Biochemist: The target is a cytochrome c oxidase subunit from Ochrophyta: MSANLKTTPIDKRFPTTNQANHCWNRYNEWVMCMKKTEGDEDACKPMRQLAISICPDEWTAKWDEERDEGRFAGVKWSG

The starting nanobody, numbered sequentially along its chain, is: EVQLVESGGGLVQAGGSLRLSCVASGIALEDEIMAWYRQPPGNERDWVATIAEILTSYADSVKGRFTVSRDNAKNTLYLQMNSLEPEDTATYYCWDLLVDIWGQGTLVTVSS

In silico complex, binder last:
């Protein structure tokens, strides 16, 4: 369980430190969805799209690579 | 405590429509990631639709017939089901991903 999933009382449309937190939370929500649905990409598509729309492409690409290599710091898919 | 309560199920003839509701208590649904699943008799629970903010996704079998939406003022998630088919017969559940809770379900029976 990641505590980062519940730290969004601040408007995510204002670019500040809060934008980075929103990006991280949206990406981790997508990973959580994939974990809970056992890899159902269609069911989790809205979360992926939201994360990509908020996060810099370089960050999601890096995090995708880290997950493939087992070193991602956020939500663990295999548990 | 957080609860989700589905309603609006019932018996309907093929080609008919129903609107399901999922009322939340103990949590504001605004900005939650919500989904509808259904469990046909004797089968596993199948994904139907997901909503995250304004973004939605639908299972191929329901695209163009079902619409997920929410009303934040009423703290309610909806599933509008049109052009119902007997294969849509199932118990329908709403799910909140982050809290990881399910409602008790509402039975939809579509007769031919």

Structural biologist: However plausible, the structures and binding effects here are computed rather than measured.

Biochemist: What does L97M/L98F do to the nanobody?

Structural biologist: In CDR3, Leu97 touches target Met32 and Cys33, and Leu98 touches target Glu29. Predicted affinity decreases sharply, so the starting design remains the incumbent. No reliable pose emerges to explain why.

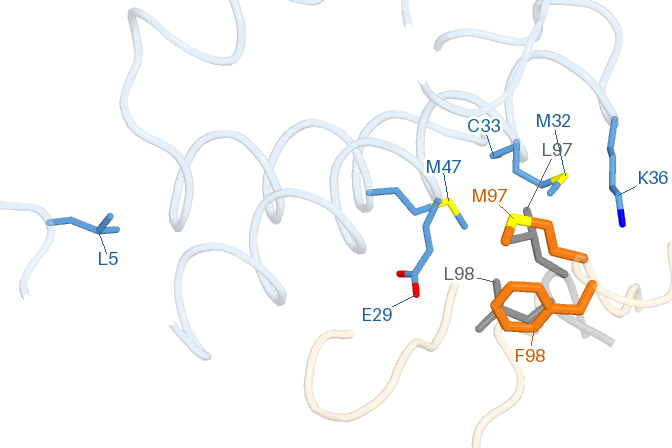
L97M/L98F near target Glu29, Met32 and Cys33, with old side chains gray, new ones orange and target residues blue. In every panel, a dashed line is a polar contact in that particular model; the discussion ignores those that don't recur across predictions.

Biochemist: And T50Q/D100E?

Structural biologist: Thr50 in CDR2 hydrogen-bonds to the target's Ala43 backbone and touches its Pro46 and Met47. Asp100 in CDR3 forms a salt bridge with target Lys36. Computed binding goes far down. The pose is uncertain, but longer side chains may misplace these polar groups.

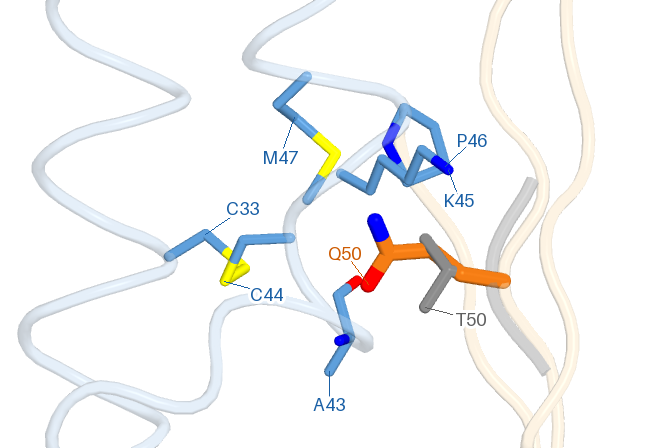
T50Q laid onto the earlier pose, near target Ala43, Pro46 and Met47.

Biochemist: What about A52V/E53L?

Structural biologist: In CDR2, Ala52 rests on target Pro46, and Glu53 on target Leu50. This step comes out far ahead in the prediction and becomes the incumbent. Both contacts persist, and Val52 also reaches target Met47, while contacts elsewhere shift. Fuller coverage of this hydrophobic patch may help, though neither substitution is isolated.

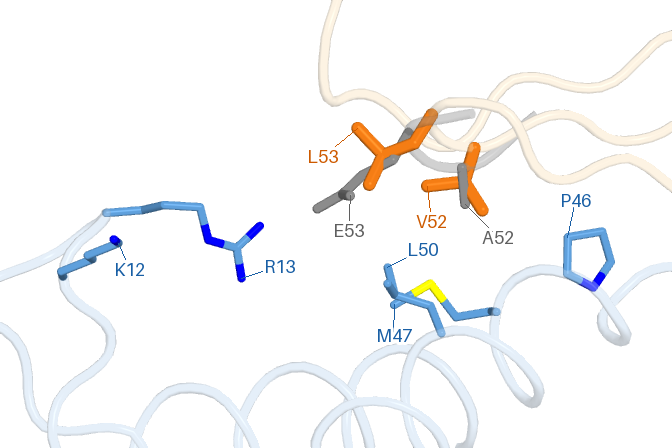
A52V/E53L beside target Pro46, Met47 and Leu50.

Biochemist: How does S57D/L98Y fare?

Structural biologist: Ser57 in CDR2 hydrogen-bonds to the target's Asp42 backbone, and Leu98 now touches target Glu29 and Met32. The pair is predicted to impair binding greatly. Asp57 pairs with target Lys45, and Tyr98 adds hydrogen bonds to target Leu5 and Glu29. However, binder Asp100 loses its salt bridge, and the new polar contacts may not repay the cost of shedding water.

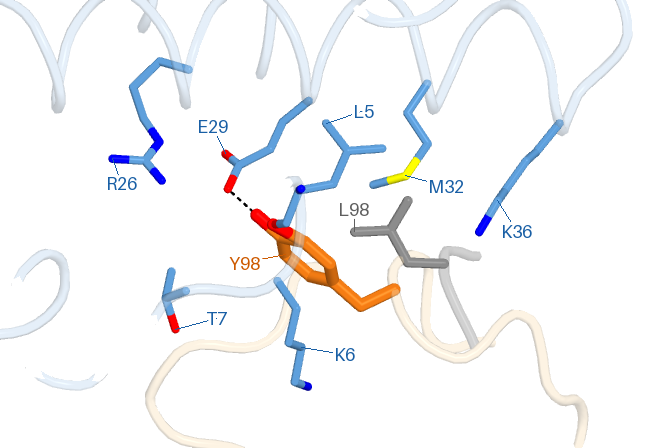
L98Y among target Leu5, Lys6, Glu29 and Met32.

Biochemist: What happens with L53F/L98V?

Structural biologist: Leu53 lies against target Leu50, and Leu98 against target Glu29 and Met32. Computed binding goes down. Phe53 keeps its neighbor, but Val98 retains only a backbone hydrogen bond to target Lys36, perhaps being too short to pack.

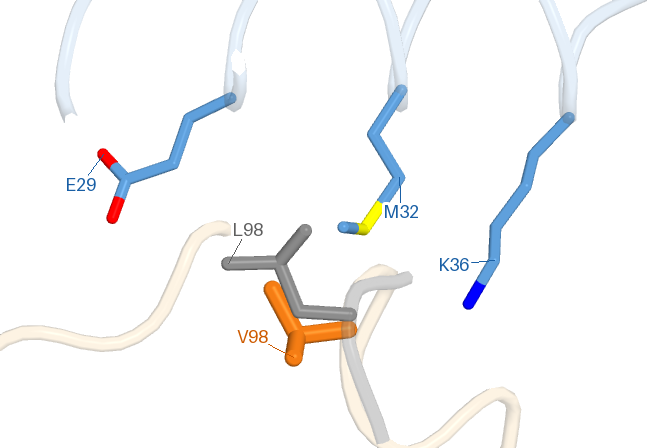
L98V near target Glu29, Met32 and Lys36.

Biochemist: And I33W/L98D?

Structural biologist: Ile33 in CDR1 touches target Met47, while Leu98 covers target Glu29 and Met32. The variant comes out far behind in the prediction. Trp33 adds contacts with target Glu29 and Cys33, but Asp98 has no stable partner, possibly because that glutamate repels it.

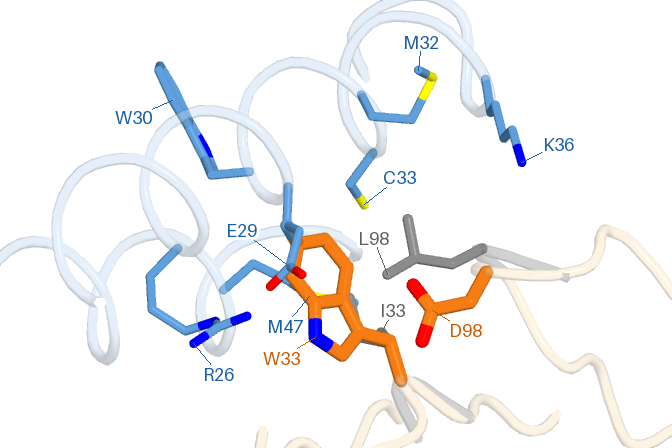
I33W/L98D near target Glu29, Met32, Cys33 and Met47.

Biochemist: What of I33W/D100W?

Structural biologist: Ile33 meets target Met47, and Asp100 pairs with target Lys36. Predicted affinity decreases steeply. There is no dependable pose, although tryptophan cannot form the salt bridge, which may contribute.

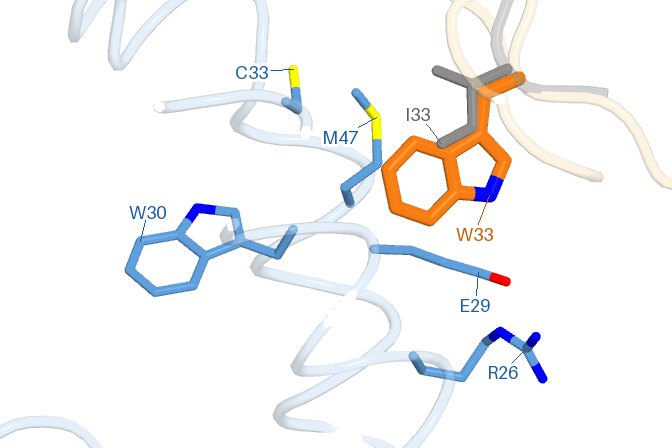
I33W beside target Glu29, Cys33 and Met47.

Biochemist: How about L53Y/W95H?

Structural biologist: Leu53 contacts target Leu50, and Trp95 in CDR3 lies against target Lys36 and Thr37. This step is predicted to impair binding severely. Tyr53 keeps its contact, but His95 makes no lasting one, and binder Leu97 loses packing too. The large indole may support that whole region.

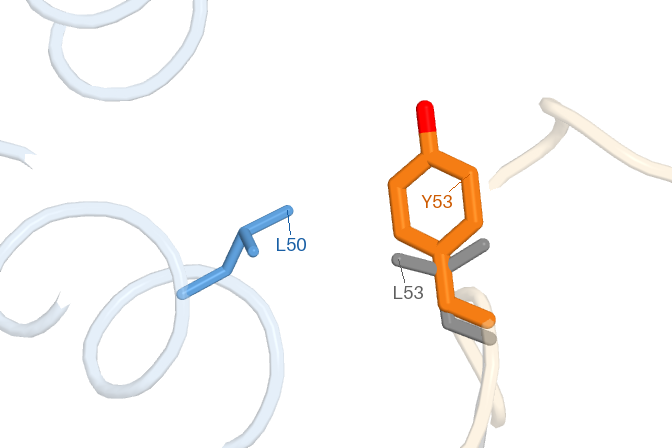
L53Y next to target Leu50.

Biochemist: And T50S/W95F?

Structural biologist: Thr50 bonds to the target's Ala43 backbone, and Trp95 covers target Lys36 and Thr37. Computed binding goes down sharply, leaving no trustworthy pose. Both substitutions are conservative, but each removes bulk that may be needed.

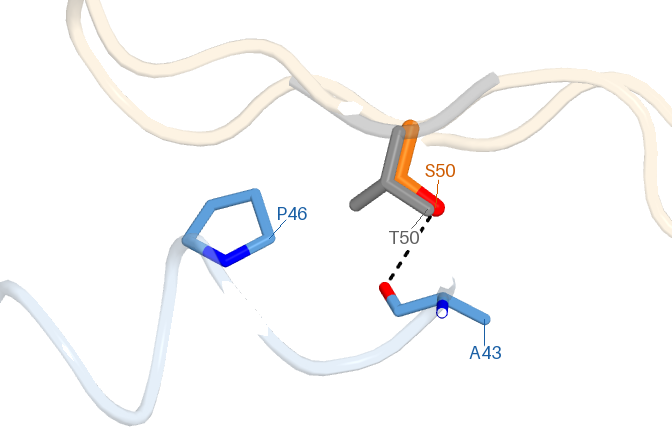
T50S beside target Ala43 and Pro46.

Biochemist: What does L53E/L97I do?

Structural biologist: Leu53 touches target Leu50, while Leu97 now touches target Cys33 and Lys36. Predicted affinity increases, making this the incumbent. The restored Glu53 still meets target Leu50, so that contact does not require leucine. Ile97 additionally reaches target Thr37, and binder Asp100 regains packing against target Lys36. Isoleucine's branching may suit this helix, though the two effects cannot be separated.

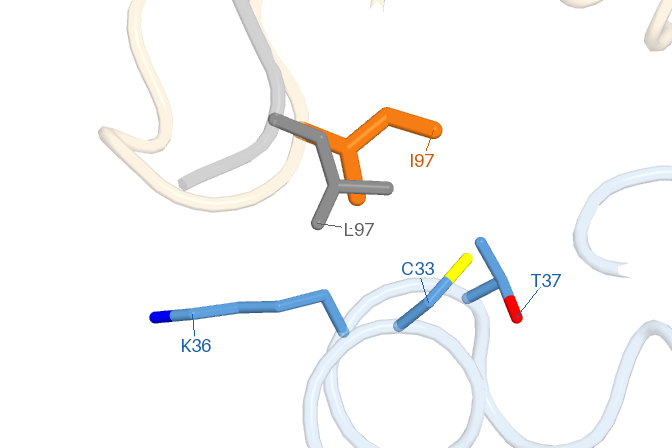
L97I against target Cys33, Lys36 and Thr37.

Biochemist: What about T50W/D100F?

Structural biologist: Thr50 sits on target Ala43 and Pro46, and Asp100 pairs with target Lys36. In the prediction, this comes out far behind. No convincing pose results, but crowding at binder position 50 and the missing charge are plausible causes.

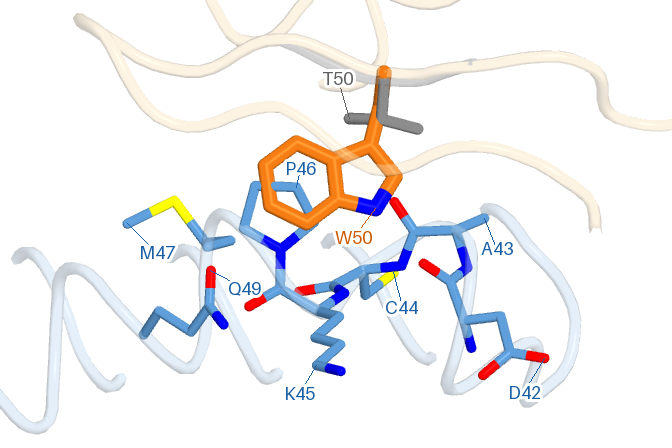
T50W laid onto the earlier pose, near target Ala43, Pro46 and Met47.

Biochemist: And T56V/I97D?

Structural biologist: Thr56 in CDR2 only grazes target Pro46, whereas Ile97 nestles against target Cys33, Lys36 and Thr37. Predicted affinity decreases greatly. The binder's placement is uncertain, though burying a charge where isoleucine sat could be costly.

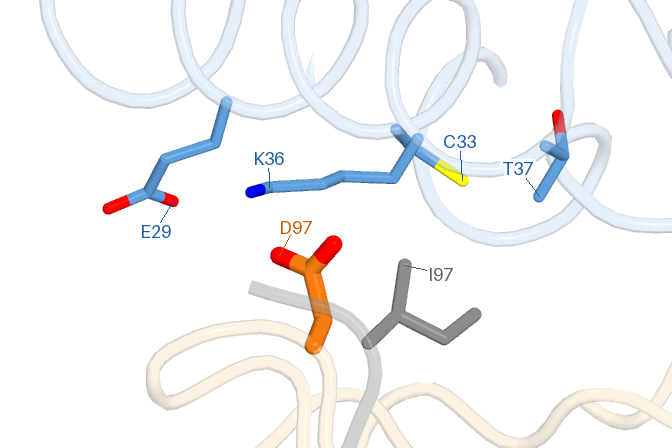
I97D laid onto the earlier pose, near target Cys33, Lys36 and Thr37.

Biochemist: How does T56M/S57P compare?

Structural biologist: Thr56 brushes target Pro46, which Ser57 also touches while bonding to the target's Asp42 backbone. Computed binding goes far down. Met56 finds no steady partner, and Pro57 keeps the packing without the bond. Binder Glu53 gains a salt bridge to target Arg26, but binder Leu55 loses target Gln49, suggesting that proline distorts CDR2.

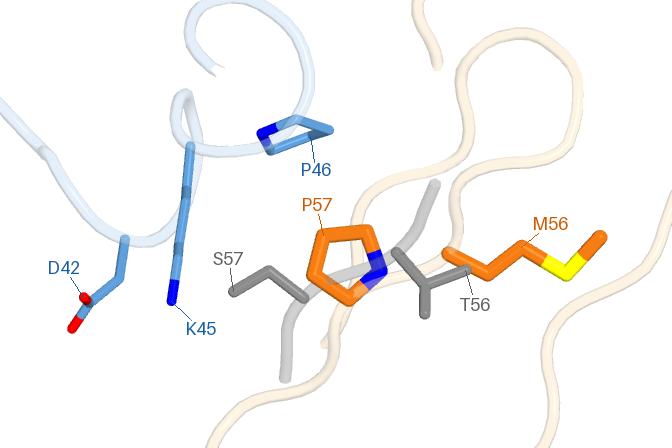
T56M/S57P near target Asp42, Lys45 and Pro46.

Biochemist: And L55F/S57G?

Structural biologist: Leu55 in CDR2 covers target Pro46, Gln49 and Leu50, and Ser57 bonds to target Asp42. The pair is predicted to improve binding and is carried forward. Phe55 keeps those neighbors, binder Val52 gains target Leu50, and Gly57 merely skims target Pro46. The serine's hydrogen bond appears dispensable here; the ring may fit better, or glycine may let the loop settle.

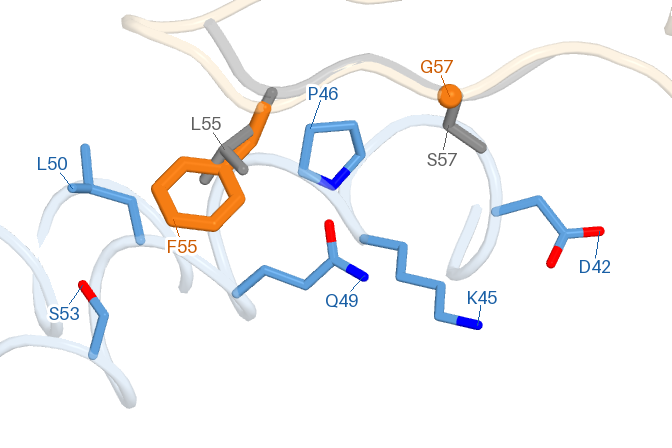
L55F/S57G near target Asp42, Pro46, Gln49 and Leu50.

Biochemist: What happens with V52A/W95Q?

Structural biologist: Val52 contacts target Pro46, Met47 and Leu50, and Trp95 contacts target Lys36 and Thr37. This step comes out far behind in the prediction. It yields no reliable pose, perhaps because both regions lose hydrophobic surface at once.

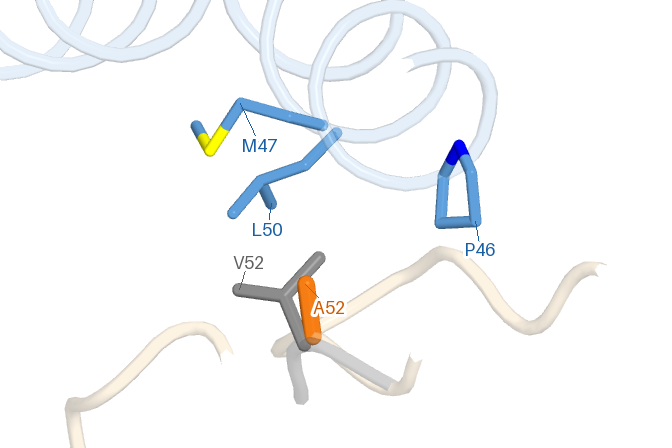
V52A laid onto the earlier pose, beside target Pro46, Met47 and Leu50.

Biochemist: And T50L/F55W?

Structural biologist: Thr50 bonds to the target's Ala43 backbone, while Phe55 spans target Pro46, Gln49 and Leu50. Predicted affinity decreases sharply. The pose is unresolved, but leucine lacks the hydroxyl and tryptophan may be too large.

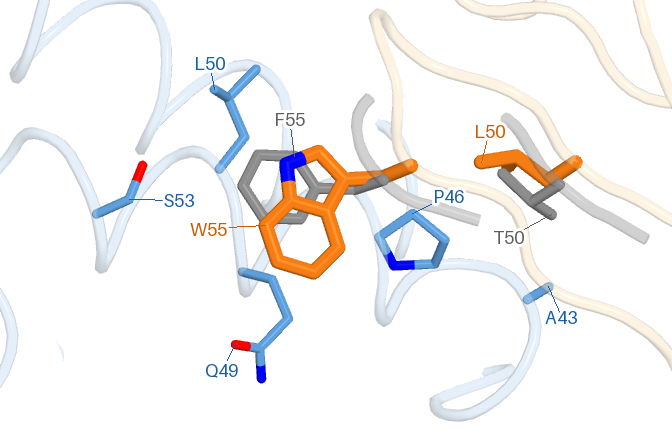
T50L/F55W near target Ala43, Pro46, Gln49 and Leu50.

Biochemist: Which design is best overall?

Structural biologist: The incumbent, carrying A52V/L55F/S57G/L97I, comes out far ahead of the start in the prediction, with a confidently modelled interface: EVQLVESGGGLVQAGGSLRLSCVASGIALEDEIMAWYRQPPGNERDWVATIVEIFTGYADSVKGRFTVSRDNAKNTLYLQMNSLEPEDTATYYCWDILVDIWGQGTLVTVSS

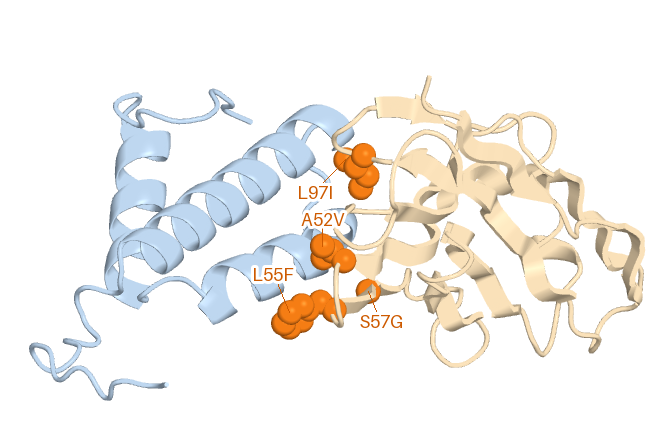
The whole final complex, target pale blue and binder pale orange, with side chains that differ from the start as orange spheres.

Biochemist: So what does this target want from a binder?

Structural biologist: The predictions favor closely fitted hydrophobic side chains on two helical stretches. Around target Pro46, Met47 and Leu50, they favor the binder's branched Val52 and aromatic Phe55, with Thr50 hydrogen-bonding to the target's Ala43 backbone. Binder position 53 accepts glutamate, and 57 accepts glycine. Along target Glu29 to Thr37, they favor the binder's bulky Trp95 and aliphatic Ile97 and Leu98, plus an acidic Asp100 facing target Lys36.

They disfavor variants that replace binder Thr50, Trp95, Leu98 or Asp100, put aspartate at 57 or 97, or put proline at 57 or tryptophan at 33. Because the substitutions all come in pairs, each preference for a single position remains an inference.